Engineer: The target is a bacterial (2Fe-2S) ferredoxin domain-containing protein.

Target sequence: MEIDAELEAAARAAGVGRGEKHIFLCADASKPKCCDPAIGLQSWDFLKRRLGELGKEAPLILRTKADCLRVCIRGPVAVVYPDGVWYHSCTPEVLDRVVTEHLLGGSPVEEFRIRA

Starting minibinder: MWQLDIFYEEDGKIRFEMVQGESEEEMIKALKRIIREHPYLFIAYIQENGRNVAIYTQENVEEILNR

All structures and binding effects discussed here are computed predictions, not measurements.

The first step is I43Y, on the binder's third strand, where Ile43 only grazes the target's Ala14 and Phe24. What does tyrosine do there?

Analyst: The variant is expected to be a stronger binder and becomes the current lead. Tyr43 rests against the target's His22 and Phe24, probably because its ring reaches aromatic surfaces that isoleucine hardly can. The binder also shifts, so its Phe7 and Tyr45 gain contacts, while its Phe42 leaves His22 and Phe24 and its Asn52 loses a hydrogen bond.

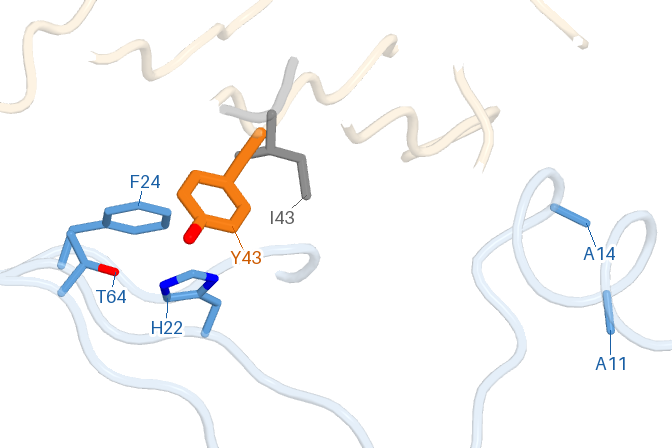
I43Y near target His22 and Phe24, with the old side chain gray, the new one orange and target residues blue. The close-ups each come from a single predicted structure, whose polar contacts are dashed; the text follows the consensus of the predictions, so the two can differ.

Engineer: Binder Arg15, on the second strand, forms a salt bridge with target Asp67. How does R15K compare?

Analyst: Predicted binding is about the same, so the lead keeps arginine. Lys15 lies against Asp67 and preserves the salt bridge, which suggests that either positive group can serve.

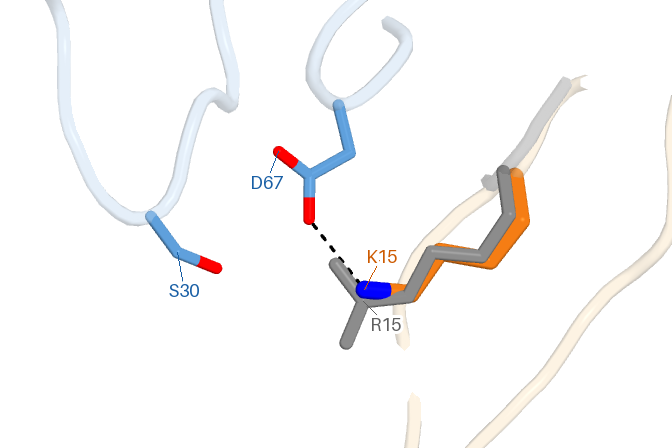
R15K beside the target's Ser30 and Asp67.

Engineer: And R15E, which gives that partner of Asp67 a negative charge?

Analyst: It is predicted to destabilize the complex greatly and is set aside. The variant cannot be placed reliably on the target, so its contacts are unknown. A likely cause is that attraction to Asp67, available to both arginine and lysine, turns into repulsion between carboxylates.

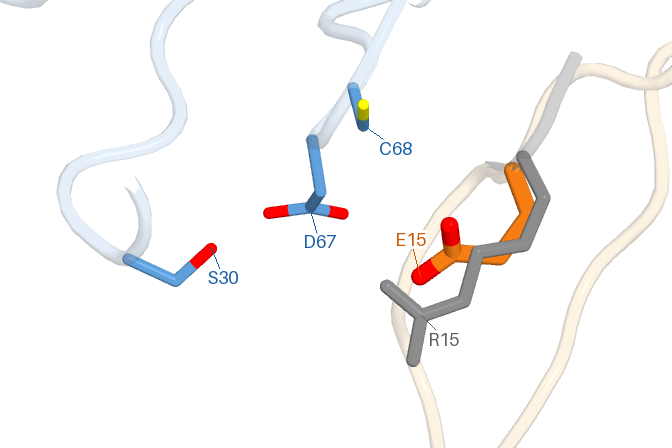
R15E with target Ser30, Asp67 and Cys68.

Engineer: Binder Tyr43 sits against the target's His22 and Phe24. What happens with Y43L?

Analyst: This is expected to be a weaker binder, and tyrosine stays. Leu43 touches target Val16 and Phe24 but misses His22. The pose moves, giving the binder's Phe42 more contact while its Phe7, Tyr45 and Asn52 lose some. With both leucine and isoleucine behind tyrosine, the site appears to prefer a long, flat side chain to a branched aliphatic one.

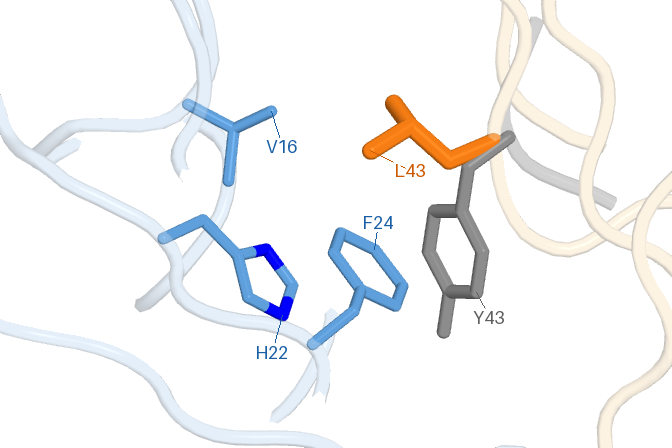
Y43L near target Val16, His22 and Phe24, with the old binder overlaid on the new pose.

Engineer: Farther along the third strand, binder Gln47 just brushes target Tyr81. What about Q47F?

Analyst: That replacement is predicted to stabilize the complex, and it joins I43Y in the current lead. Phe47 settles against the target's Tyr81 and Gly84, although binder Phe7 loses touch with target Val79. A rigid ring plausibly covers this patch better than a flexible amide, especially as glycine leaves its backbone open to close approach.

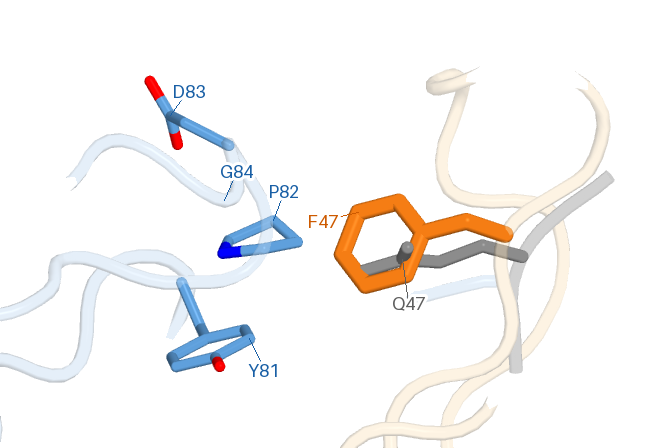
Q47F alongside target Tyr81, Pro82, Asp83 and Gly84.

Engineer: On the first strand, binder Asp5 touches target Tyr81 and hydrogen-bonds to it. How does D5G fare?

Analyst: It is expected to be a much weaker binder, so Asp5 remains. Gly5 hardly reaches Tyr81 and the hydrogen bond is gone. The binder's Lys13, Phe16 and Phe47 also lose some packing, though its Phe7 regains target Val79. The missing polar contact probably matters, and glycine may loosen the strand as well.

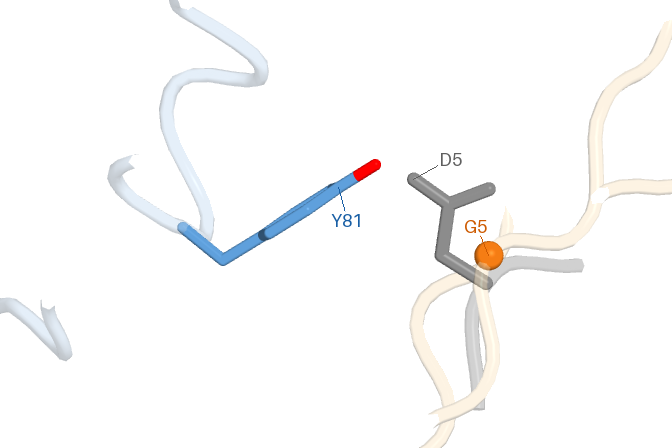
D5G next to the target's Tyr81.

Engineer: Binder Gln20, on the second strand, has no lasting contact with the target. Does Q20R change anything?

Analyst: The predicted stability of the complex is essentially unchanged, and the lead keeps glutamine. Arg20 finds no steady partner either, presumably because it lies too far from the target for its charge to count.

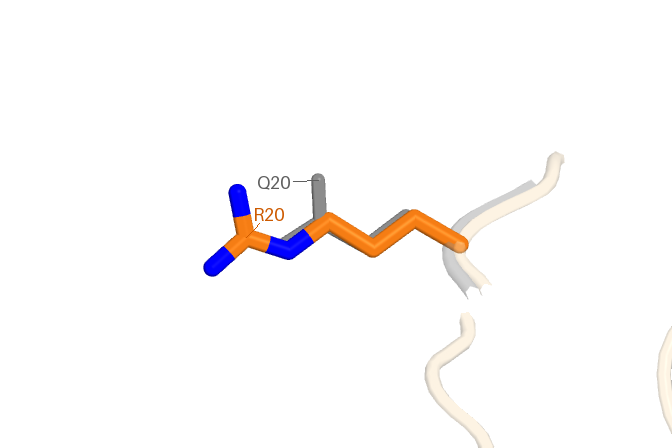
Q20R, with no target residue near enough to draw.

Engineer: Binder Lys13, also on the second strand, touches target Asp28 and Asp67. It forms a salt bridge with Asp28 and a hydrogen bond to that residue's backbone. What does K13L do?

Analyst: The variant is expected to bind about as well, and it is not carried forward. Leu13 still leans on Asp67 but gives up every interaction with Asp28. Those bonds may bring little net benefit, as often happens when charged groups could interact with water instead.

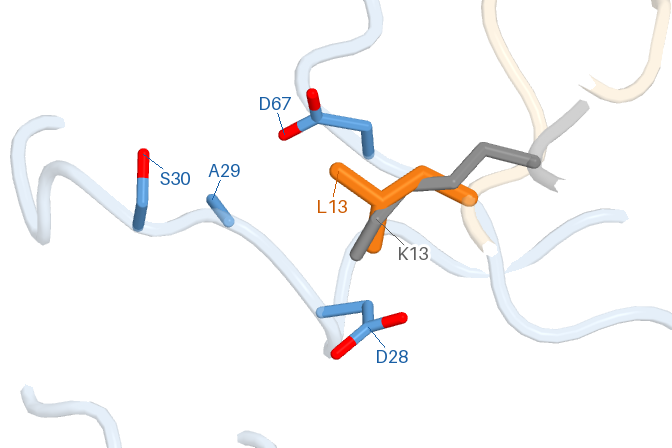
K13L among target Asp28, Ala29, Ser30 and Asp67.

Engineer: What if the same lysine facing Asp28 becomes arginine, K13R?

Analyst: That is predicted neither to stabilize nor to destabilize the complex appreciably, so Lys13 stays. Arg13 retains lysine's interactions and also reaches target Ser30. Since even leucine is tolerated, extra contact with this loop seems to be worth little.

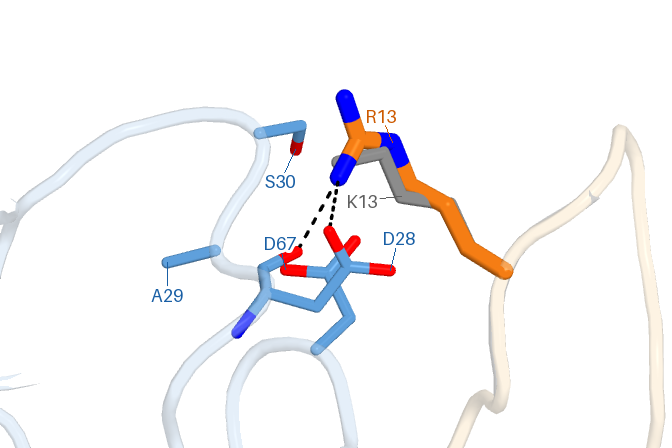
K13R near target Asp28, Ser30 and Asp67, with the old binder superposed on the new pose.

Engineer: Back at binder Asp5 and its hydrogen bond to target Tyr81, how does D5E compare?

Analyst: Expected binding is level with the current lead, which keeps aspartate. Glu5 both touches Tyr81 and hydrogen-bonds to it. The site apparently accommodates an extra methylene when a carboxylate is still there to meet the tyrosine.

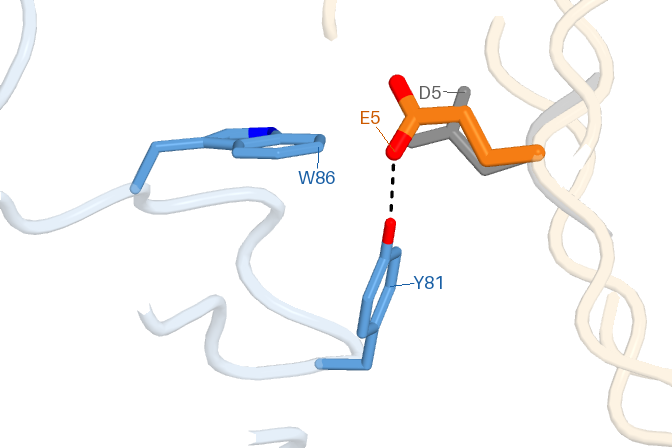
D5E with the target's Tyr81 and Trp86.

Engineer: And D5M, which puts methionine in place of that partner of Tyr81?

Analyst: A large destabilization of the complex is predicted, and the replacement is dropped. No dependable bound arrangement emerges, so I cannot describe its contacts. Methionine is close to glutamate in size but is a poor hydrogen-bond acceptor. Together with the glycine result, this suggests that position 5 needs the polar interaction and that bulk is no substitute.

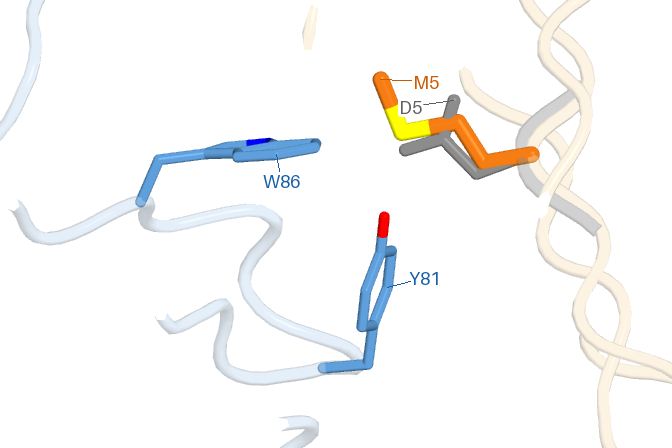
D5M near target Tyr81 and Trp86, with the variant placed on the earlier design's pose.

Engineer: Binder Phe16, on the second strand, lies against target Leu69, Arg70 and Trp86, with a backbone hydrogen bond to Arg70. What comes of F16R?

Analyst: It is expected to be a comparable binder, and the lead retains Phe16. Arg16 keeps Leu69 and Trp86, loses Arg70 and adds a hydrogen bond to target Tyr81. The binder's Phe7 and Phe47 each lose some packing. Arginine's long stem and flat tip may stand in for the ring, with the new bond offsetting the losses.

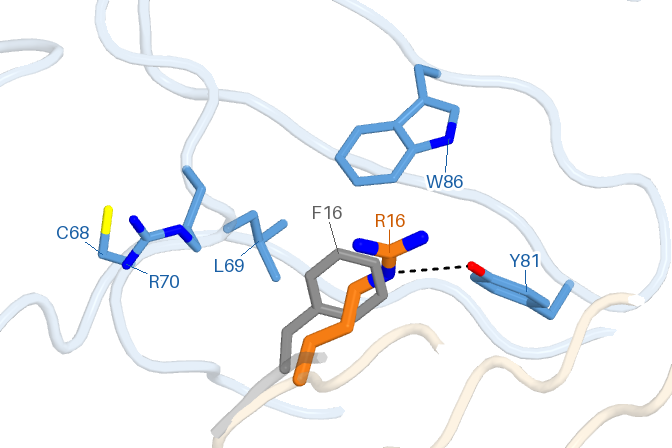
F16R amid target Leu69, Arg70, Tyr81 and Trp86.

Engineer: On the fourth strand, binder Ile55 makes only glancing contact with target Pro82. What about I55L?

Analyst: This step leaves predicted stability about where it is, so isoleucine stays. Leu55 has no persistent contact with the target, and the original touch is probably too marginal to be missed.

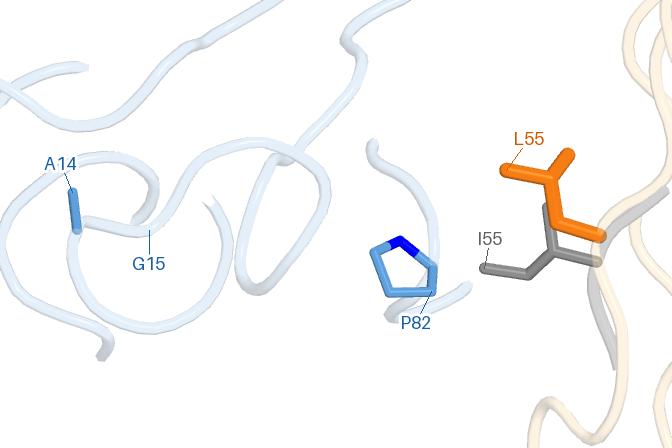
I55L with target Ala14, Gly15 and Pro82.

Engineer: K13H replaces the binder lysine that bridges to target Asp28 and touches Asp67. How does histidine do?

Analyst: The variant is expected to be neither a stronger nor a weaker binder, and the lead is unchanged. His13 touches Asp28 and hydrogen-bonds to it, without the salt bridge or the Asp67 contact. Leucine, arginine and histidine all roughly match lysine, so a positive charge looks optional here.

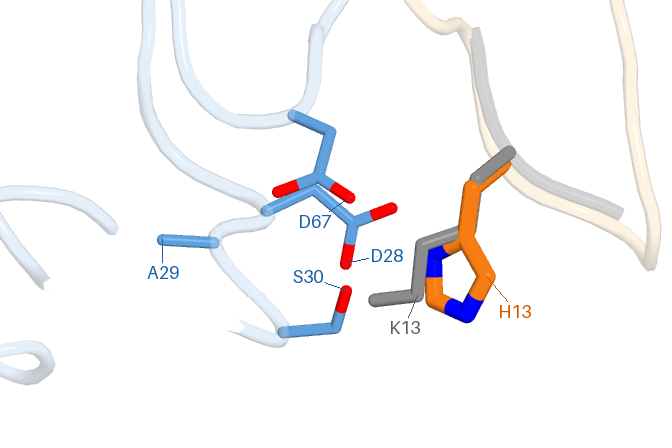
K13H beside the target's Asp28, Ser30 and Asp67.

Engineer: Asn60 sits in the binder's second helix and makes no regular contact with the target. What does N60D give?

Analyst: It is predicted to stabilize the complex, making the current lead I43Y+Q47F+N60D. Asp60 has no steady target contact either. Elsewhere, binder Met18 now meets target Trp86, and binder Phe42 returns to target His22 and Phe24. An indirect effect through charge or the fold is possible, but the contacts do not explain how it arises.

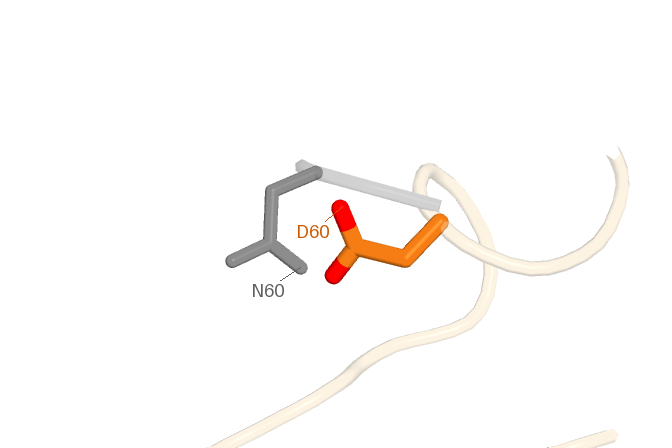
N60D, with no target residue close enough to be shown.

Engineer: Binder Phe7, on the first strand, nestles against target Phe24, Leu69 and Tyr81. What is the effect of F7G?

Analyst: The result is expected to be a far weaker binder, so Phe7 is kept. The prediction settles on no trustworthy placement for this variant. Removing the ring probably empties a hydrophobic space among those target side chains, and glycine's flexibility may also unsettle the binder's sheet.

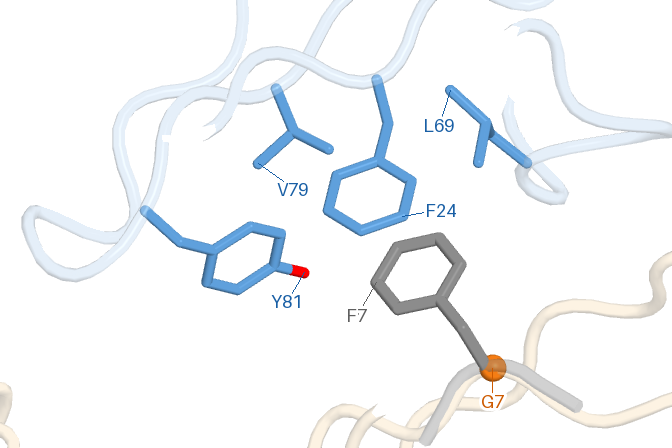
F7G near target Phe24, Leu69, Val79 and Tyr81, with the variant overlaid on the earlier design's pose.

Engineer: How about F16I, where the binder's ring meets target Leu69, Arg70 and Trp86?

Analyst: This replacement is predicted to destabilize the complex severely and is not adopted. Ile16 touches the same residues, but the backbone hydrogen bond to Arg70 disappears and the pose shifts. Binder Phe42 leaves target His22 and Phe24, and binder Lys13 loses its hydrogen bond, although the binder's Phe7 and Tyr45 gain contacts. Arginine is tolerated without the Arg70 bond, so the likelier trouble is isoleucine's short, branched shape.

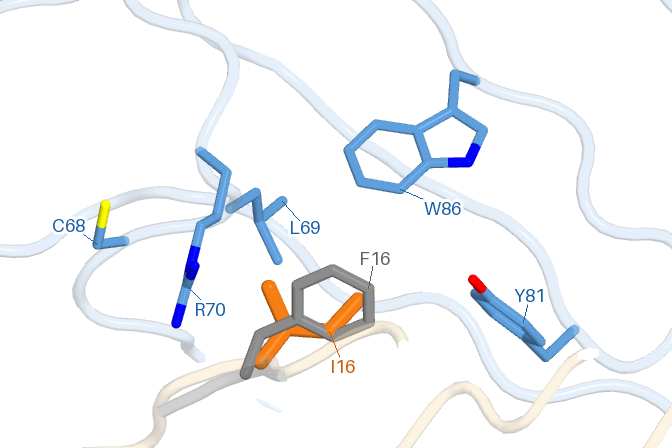
F16I near target Leu69, Arg70 and Trp86, with the old binder laid over the new pose.

Engineer: Binder Phe47 covers target Tyr81 and Gly84. What does F47L do?

Analyst: It is expected to be a weaker binder, and phenylalanine remains. Leu47 loses both contacts and merely skims target Pro82. Glutamine and leucine both trail phenylalanine, which suggests that the ring's reach and flat face matter beyond simple hydrophobicity.

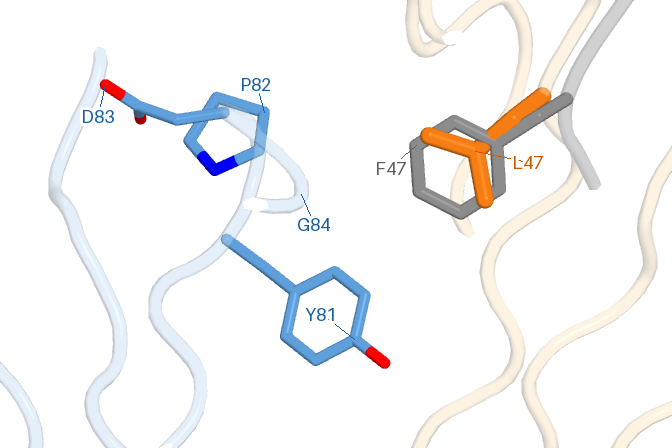
F47L by the target's Tyr81, Pro82, Asp83 and Gly84.

Engineer: F16H puts a different ring where binder Phe16 contacts target Leu69, Arg70 and Trp86. How does it fare?

Analyst: It is predicted to destabilize the complex greatly, so the lead keeps Phe16. His16 still touches Leu69 and Trp86 but loses both the packing and the backbone hydrogen bond with Arg70. Arginine loses those too, yet reaches target Tyr81. The smaller, polar histidine ring seems to offer no such compensation.

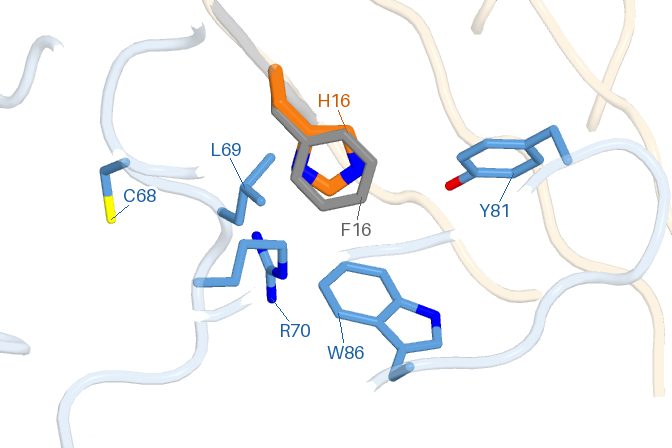
F16H with target Leu69, Arg70, Tyr81 and Trp86.

Engineer: Which design ranks highest overall?

Analyst: The one carrying I43Y+Q47F+N60D, which is expected to be a much stronger binder than the start and has a confidently predicted interface.

Its sequence: MWQLDIFYEEDGKIRFEMVQGESEEEMIKALKRIIREHPYLFYAYIFENGRNVAIYTQEDVEEILNR

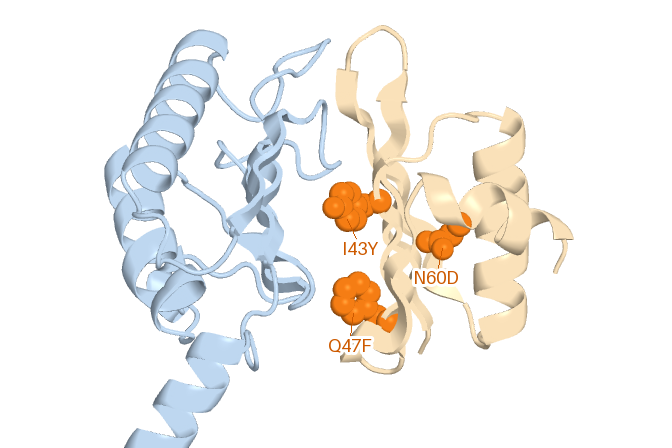
The whole final complex, with the target pale blue, the binder pale orange and the side chains of I43Y+Q47F+N60D as orange spheres.

Engineer: What does this target want from a binder?

Analyst: The predictions favor a sheet that presents aromatic side chains to the target's His22, Phe24, Leu69 and Tyr81. On the binder, that means Phe7, Tyr43 and Phe47. Position 16, facing target Leu69 and Trp86, suits phenylalanine and tolerates arginine. The favored polar contacts are a carboxylate at binder position 5 for target Tyr81, and arginine or lysine at position 15 for target Asp67. Aspartate is preferred to asparagine at position 60, for unclear reasons.

The binder's Ile14 pairs its backbone with that of target Asp67, and its Met18, Phe42, Tyr45 and Asn52 add packing, though no replacement tests any of these. Binder positions 13, 20 and 55 appear indifferent to the changes tried.

The predictions argue against glycine at binder positions 5 and 7, methionine at 5, a negative charge at 15, isoleucine or histidine at 16, and leucine in place of the rings at 43 and 47.